The target is a lipocalin/cytosolic fatty-acid binding domain-containing protein from Ostreidae.

Target sequence: FLMTRTANLNNIKLTRFGVLQIMDEIKNKFVGKWKLDRSERFEDFLRECGVNFFVRKMAGMASPVSEISVKEDDKVHISMVTSFMTQEDCFKLGEEFEKDMRGNKMVGKPSVVDGKIIIEYTPTDPSIKPQKVTREVINGELVQTMEIGDVTCKRFMKRMDSEV

Starting binder: SNKELVEAFRRLLEKIKGNPAFRNHVRLGHDIIRAIEGAKSLAELIETMEILVLIRRWIAKGLEERGNYELAREYFELAEKFKRRVEELKRQ

Computed backbone of the complex, before any changes:
């Protein structure tokens, strides 16, 4: 018998067959190591997040490496590493996960829509703004779009792993 | 004391001042020192000193990556002294 997947952006109903198709897409498009090439409005995004001026300057000067991988249990791992901090998300598609963002508890809701990995972060504390991160590969670049309040930030990353 | 720790950091910044790999780090380090010296509340002082811990660790990692392990160790050690001082200030 066949199980069908639901194409709704925020309410993907994951069948076993649909999970395998989506995971193959992630493996083909996203898996690997990605080096930051350039950013748009990253310091503005950090300011909207409430990040201190000096920390924003440090983060703006960093040149992180992001690694995206898939584990046996259909878990997606996404890391971002600099000399002074590491951030990591680990999740199964269709399952919410918890994350701490600078002392604020967030619930992450992952989905895949039209070749994009989308994570919506909803804070437990209502005084904290929600965030949305969309990842897609466009012309061989990983484009990470990050949204908070009225600020949209883009970070453009180039693949590092052509020889390794 | 706070002044002694700040002067120790200032001296360590002078040791890397001529290295272009750290030009922005040195500039930011001095800006943070000025923010510490101009802090108008205990809360502002504590926050700014915590940021100083971060930048010292960042410089130390950069030095380590470039093979300057002795100077990197000095930066790590100073960062730990500042961290302890910050914890003392928080208890006031």
């Amino acid at each position: 018998f066949l199980m069908t997947r639901t194409a709704n952006l925020n309410n993907i109903k994951l069948t076993r067959f649909g999970v395998l198709q989506i995971m193959d897409e992630i493996k083909n498009k996203f898996v690997g190591k990605w080096k930051l090439d350039r950013s748009e409005r990253f310091e503005d995004f950090l300011r909207e997040c409430g990040v201190n001026f000096f920390v924003r300057k440090m983060a703006g000067m960093a040149s992180p490496v992001s690694e995206i991988s898939v584990k046996e249990d259909d878990k997606v791992h996404i890391s971002m590493v600099t000399s002074f901090m590491t951030q990591e998300d680990c999740f199964k598609l269709g399952e919410e996960f918890e994350k701490d963002m600078r002392g604020n508890k967030m619930v992450g809701k992952p989905s895949v829509v039209d070749g994009k990995i989308i994570i919506e972060y909803t804070p437990t504390d209502p005084s904290i703004k929600p965030q949305k991160v969309t990842r897609e590969v466009i012309n061989g670049e990983l484009v990470q779009t990050m949204e908070i309040g009225d600020v949209t930030c883009k970070r453009f990353m180039k693949r590092m792993d052509s020889e390794v | 004391s706070n002044k002694e720790l700040v002067e120790a950091f200032r001296r360590l910044l002078e040791k890397i001042k001529g290295n272009p790999a750290f030009r922005n780090h040195v500039r930011l380090g001095h800006d943070i020192i000025r923010a510490i010296e101009g802090a108008k509340s205990l809360a502002e002082l504590i926050e700014t000193m915590e940021i100083l811990v971060l930048i010292r660790r960042w410089i130390a990692k950069g030095l380590e990556e470039r093979g300057n392990y002795e100077l990197a160790r000095e930066y790590f050690e100073l960062a730990e002294k500042f961290k302890r001082r910050v914890e003392e200030l928080k208890r006031q």

All structures and binding effects here come from computed models of the complex, not from measurements.

## Variant 1: I51S

What happens when binder I51 becomes serine?

Prediction: Affinity falls sharply in the model, and the start remains the running best. I51 rests against target N52, F54 and V55, whereas the serine variant cannot be placed reliably on the target. A small polar side chain is probably a poor cover for this largely greasy patch.

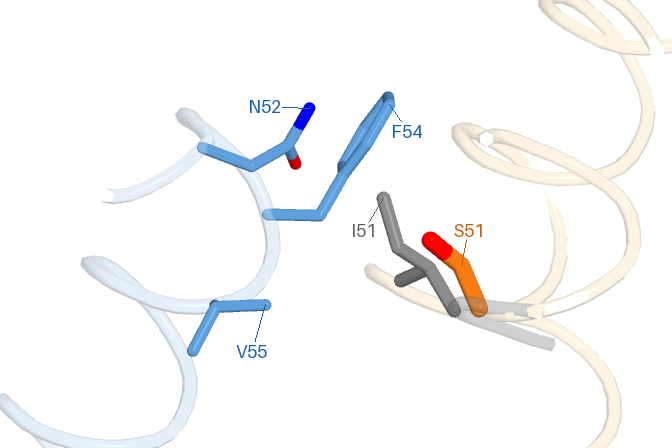
I51S laid onto the earlier design's pose, with the old side chain gray, the new one orange, and target N52, F54 and V55 blue. These views use one predicted model apiece and draw its polar contacts as dashes; the discussion ignores those that don't recur across predictions.

## Variant 2: I55F + W58M

How does the binder fare with phenylalanine at 55 and methionine at 58?

Prediction: It is a better predicted binder and becomes the running best. Binder F55 meets target M58, as the isoleucine did. The new methionine keeps the tryptophan's contacts with target M58, M61 and F84 and adds A62, while binder H25 takes over from N24 against target M61. An aromatic ring often pairs well with methionine, which may favor F55, but neither replacement can be credited alone.

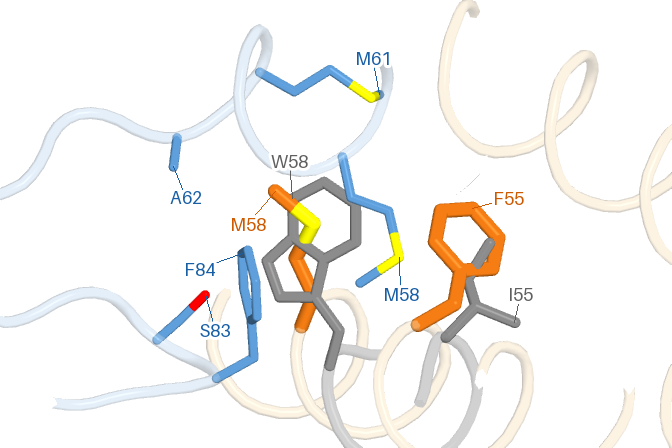
I55F + W58M beside target M58, M61, A62 and F84.

## Variant 3: M58L + K61Y

What if binder M58 becomes leucine and K61 becomes tyrosine?

Prediction: The modelled interaction gets weaker, so neither is kept. Leucine still touches target M58, M61 and F84 but misses A62. Tyrosine lies against target S83, much as lysine did. The shorter reach of leucine may be the cost, though the tyrosine could also contribute.

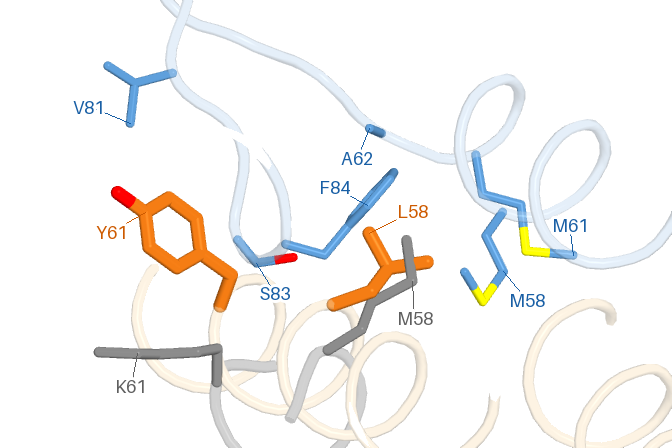
M58L + K61Y with target M58, M61, A62, S83 and F84.

## Variant 4: H25M

Does methionine in place of binder H25 make a difference?

Prediction: Modelled affinity is about the same, and H25 stays. Histidine sits against target M61, which methionine only grazes, and binder M58 also loses touch with that residue. These losses barely register, suggesting some latitude in how target M61 is covered.

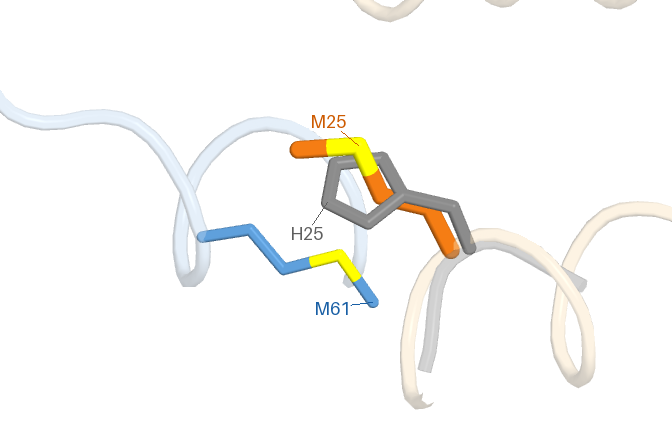
H25M next to target M61.

## Variant 5: H25F + M58V

What comes of pairing phenylalanine at binder position 25 with valine at 58?

Prediction: This is a far poorer predicted binder, and the pair is dropped. F25 preserves the contact with target M61. Valine, however, reaches only target F84, giving up M58, M61 and A62. Its short side chain is the likelier culprit, although the two replacements are not separated here.

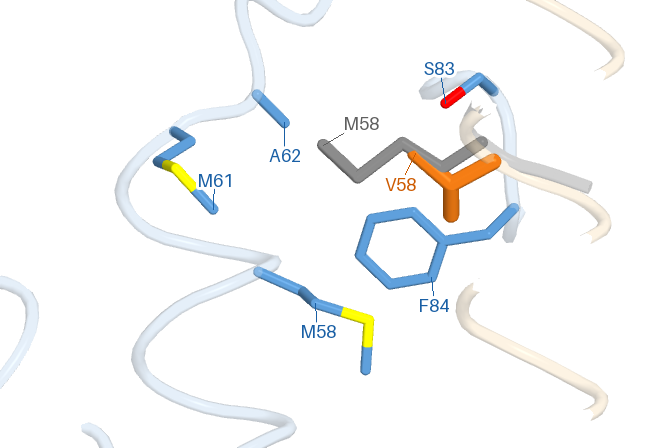
M58V among target M58, M61, A62 and F84.

## Variant 6: L28V

How does valine compare with leucine at binder position 28?

Prediction: By the model, the variant is less likely to bind, so L28 remains. Leucine spans target F54, K57 and M61. Valine, one carbon smaller, lets go of F54, and a new contact between binder F55 and target M61 does not make up the difference. Reaching the target's F54 ring appears to be part of this position's job.

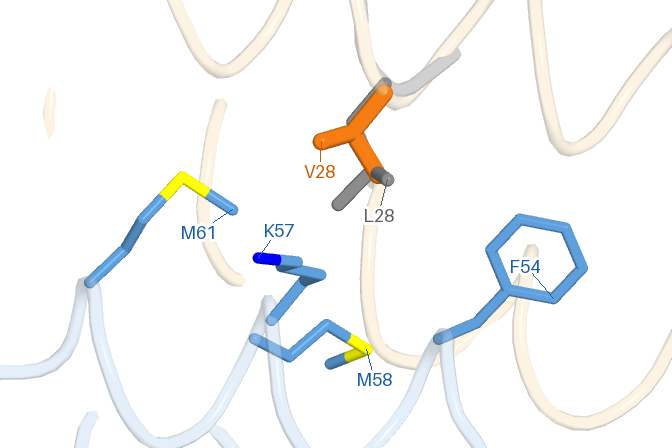
L28V with target F54, K57, M58 and M61.

## Variant 7: M58Y

What does tyrosine do in place of binder M58?

Prediction: Computed affinity falls, and methionine stays. Tyrosine keeps target M58 and F84 and picks up S83, but leaves M61 and A62. Binder L54 also gains contact with target M58. The rigid ring with its polar tip may fit this nonpolar stretch less well than a flexible methionine does.

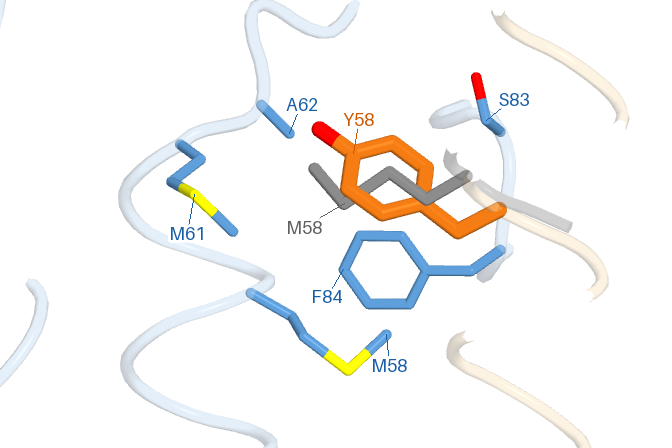
M58Y alongside target M58, M61, A62, S83 and F84.

## Variant 8: L28F + E47G

What follows when binder L28 becomes phenylalanine and E47 becomes glycine?

Prediction: The modelled interaction gets much weaker, and neither carries forward. F28 retains leucine's partners and adds target M58. Glycine gives up a glancing contact with target N52, which binder I51 also loses. The contacts alone do not explain so large a drop. The ring might crowd the interface, or glycine might destabilize its helix.

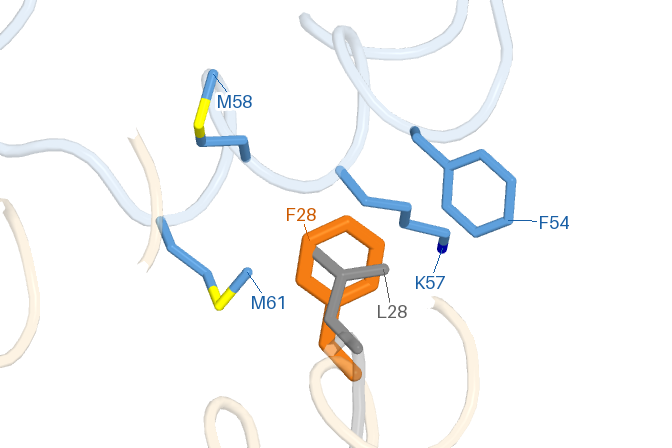
L28F beside target F54, K57, M58 and M61.

## Variant 9: I51V + L54E

Where do valine at 51 and glutamate at 54 leave the binder?

Prediction: It is a poorer predicted binder, so the running best stands. Valine holds on to target F54 but loses N52 and V55. Glutamate presses against target M58, where binder L54 only brushed target M58 and F84. Either the reduced coverage or a charge beside a nonpolar side chain could be responsible.

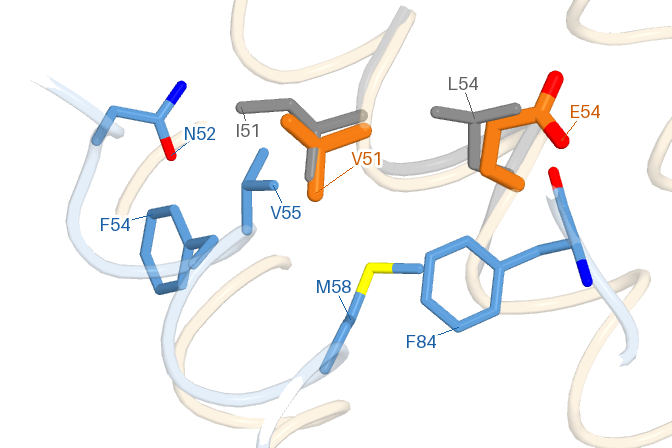
I51V + L54E with target N52, F54, V55, M58 and F84.

## Variant 10: D31L + L54F

What is the effect of leucine at binder position 31 together with phenylalanine at 54?

Prediction: Expected affinity falls, and both are left behind. Before and after, binder position 31 only skims target F54, and binder position 54 only skims target M58 and F84. The added hydrophobic bulk brings no closer packing, and the contacts offer no clear reason for the decline.

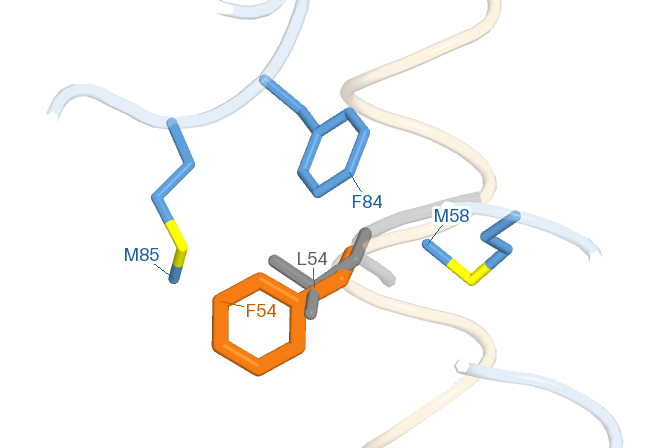
Binder L54F near target M58, F84 and M85.

## Variant 11: I32F

What if binder I32 becomes phenylalanine?

Prediction: The modelled interaction gets stronger, making this the running best. Both side chains lie against target F54, but phenylalanine offers it an aromatic partner. Around that same target residue, binder D31 gains contact and I51 loses it. Favorable packing between two nonpolar rings is a plausible source of the gain.

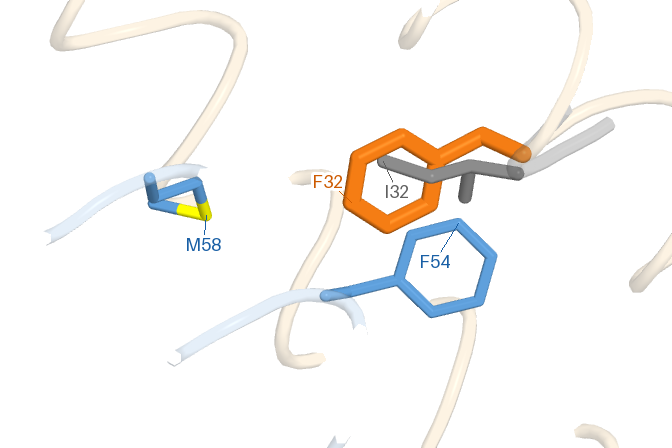
I32F next to target F54 and M58.

## Variant 12: R56L + M58W

How does the binder respond to leucine at 56 and a return to tryptophan at 58?

Prediction: Modelled affinity rises, and both join the running best. Position 56 has no lasting contact with the target in either form. Tryptophan covers target M58, M61 and F84, plus A62, which methionine no longer reached in the previous running best. Elsewhere, binder N24 meets target M61 as L28 leaves it, binder T48 meets target F54, and binder K61 hydrogen-bonds to the backbone of target S83.

The broad tryptophan ring is a tempting explanation, but R56L could act indirectly through the binder's helix. Variant 2 made the opposite exchange, also with a second replacement, so neither variant settles tryptophan against methionine.

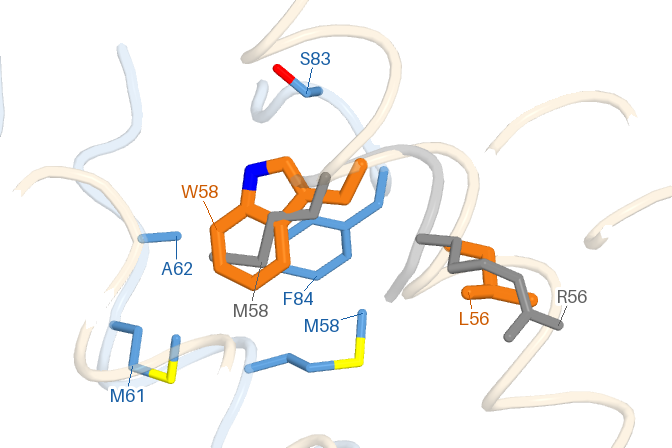
R56L + M58W with target M58, M61, A62, S83 and F84.

## Variant 13: W58L

What happens when leucine alone replaces binder W58?

Prediction: The result is a poorer predicted binder, and W58 is retained. Leucine touches only target F84, losing M58, M61 and A62. Binder L28 regains target M61, but the N24 and T48 contacts and the K61 hydrogen bond disappear. As in variant 3, leucine seems too short to fill this site.

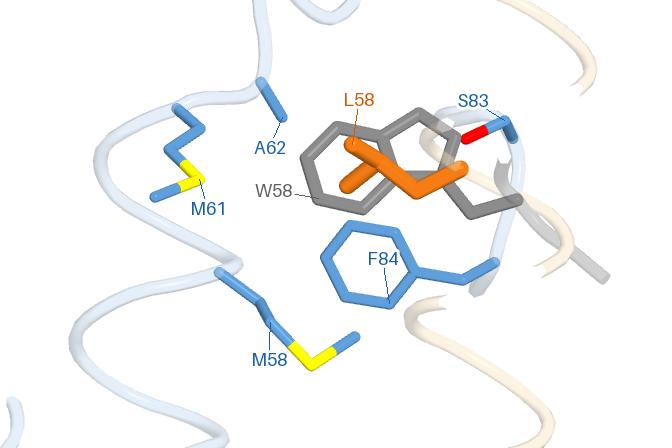
W58L among target M58, M61, A62 and F84.

## Variant 14: L28W + F32R

What do tryptophan at binder position 28 and arginine at 32 do together?

Prediction: The variant is far less likely to bind, by the model, and is set aside. Binder L28 and F32 both meet target F54, with L28 also touching K57. The variant has no dependable placement, so its contacts cannot be read. Excess bulk at 28 and a charge beside the target's ring are both possible causes.

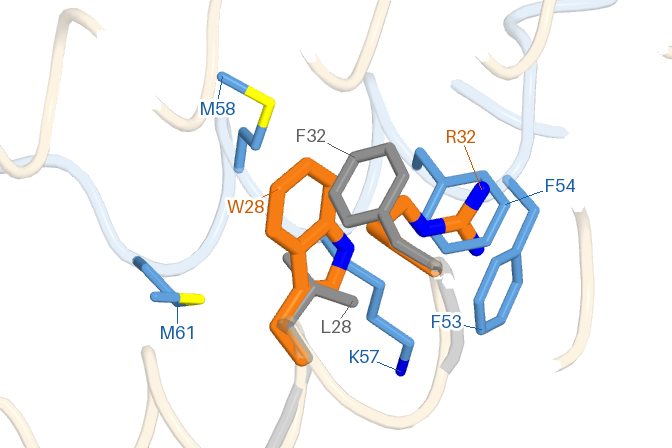
L28W + F32R laid onto the earlier design's pose, with target F53, F54, K57, M58 and M61.

## Variant 15: L28I + I51Q

How does the binder do with isoleucine at 28 and glutamine at 51?

Prediction: Computed affinity falls steeply, leaving the running best unchanged. I28 keeps target K57 but trades F54 for M61. Q51 touches target F54 and V55 and hydrogen-bonds to N52, while binder T48 loses target F54. The new bond may not repay the cost of burying a polar amide, though the altered branching at 28 could matter too.

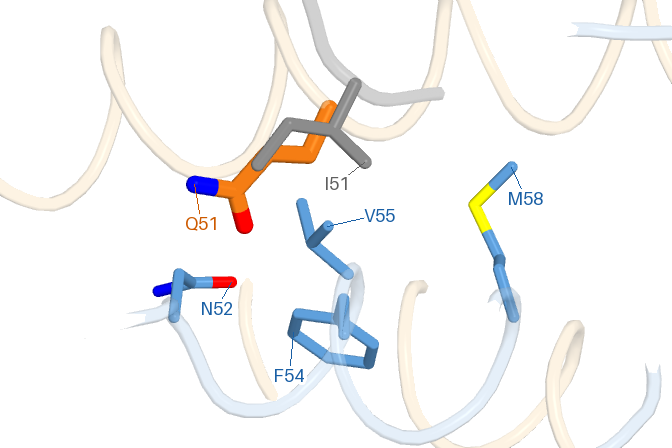
I51Q beside target N52, F54, V55 and M58.

## Variant 16: F32Y + F55W

What if binder F32 becomes tyrosine and F55 becomes tryptophan?

Prediction: The modelled interaction weakens, so both phenylalanines stay. Position 32 still meets target F54, and position 55 still meets target M58, so the contacts do not account for the result. The added hydroxyl or the wider ring may simply fit less comfortably.

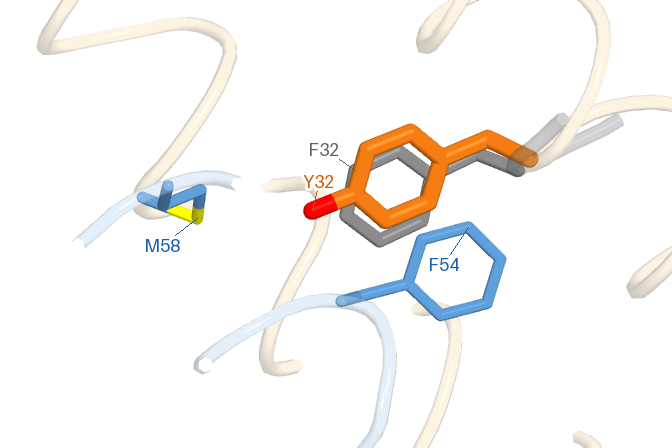
F32Y with target F54 and M58.

## Variant 17: L28M + E47Y

What results from methionine at binder position 28 and tyrosine at 47?

Prediction: Binding is less likely by the model, and neither is adopted. Methionine keeps target F54 and K57 and adds M58, and tyrosine settles against target N52, which glutamate only brushed. Yet binder T48 loses target F54, and binder W58 loses target A62. The local gains may come at the expense of the fit elsewhere.

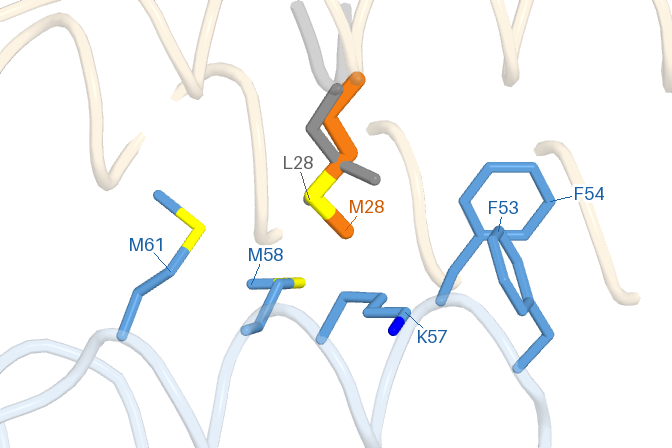
L28M alongside target F53, F54, K57, M58 and M61.

## Variant 18: H25V

Does valine at binder position 25 change anything?

Prediction: Expected affinity is essentially unchanged, and the running best keeps H25. Valine makes only faint contact with target M61, which binder L28 now reaches, while binder T48 slips away from target F54. As with H25M, close packing from position 25 appears dispensable.

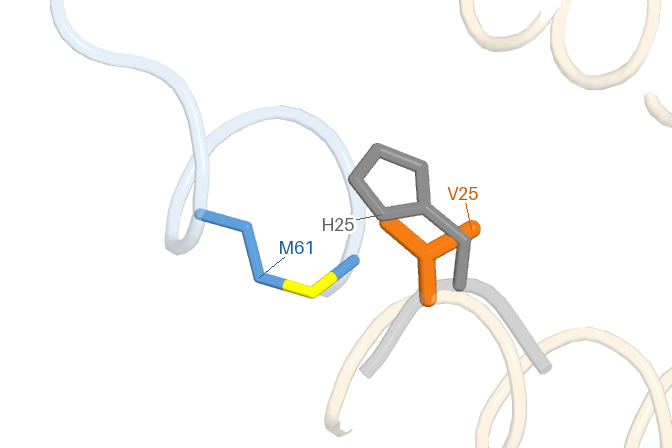
H25V next to target M61.

## What this target wants

The best design overall is variant 12, a far better predicted binder than the start, with a confidently modelled interface. It differs from the start by I32F + I55F + R56L, with position 58 back at its original tryptophan.

Final binder: SNKELVEAFRRLLEKIKGNPAFRNHVRLGHDFIRAIEGAKSLAELIETMEILVLFLRWIAKGLEERGNYELAREYFELAEKFKRRVEELKRQ

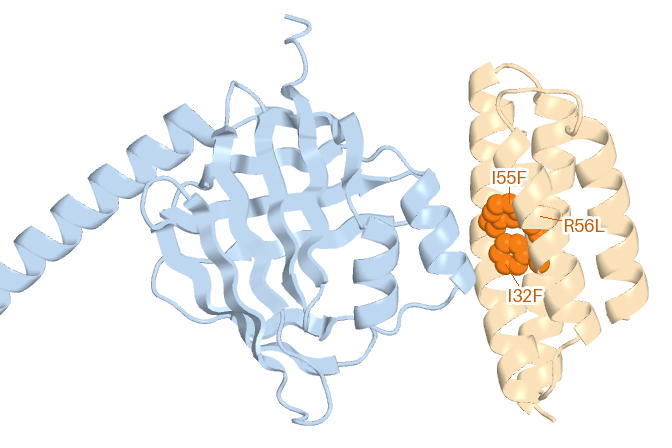
The whole final complex, with the target pale blue, the binder pale orange and side chains that differ from the start as orange spheres.

The predictions favor a closely fitted nonpolar face, built from the binder's second and third helices, over target F54, V55, M58 and M61 and the loop residue F84. Around target F54, they prefer phenylalanine at binder position 32, the only gain traced to a single replacement, and leucine at 28. Next door, binder I51 supplies a branched hydrophobic side chain for target N52 and V55.

Further along, the favored design sets binder F55 against target M58 and stretches binder W58 across target M58, M61, A62 and F84. Methionine also serves at binder position 58, while leucine and tyrosine do less well. Binder K61 adds a hydrogen bond to the backbone of target S83. Binder position 25 tolerates change, and the role of L56 remains unresolved.

The predictions argue against shortening the binder's side chains at 28, 51 or 58, and against a polar residue at 51. Paired replacements also cast doubt on aromatic rings at 28 and on charges at 32 or 54. Extra contact is not enough by itself: several variants touch new target residues and are still poorer predicted binders.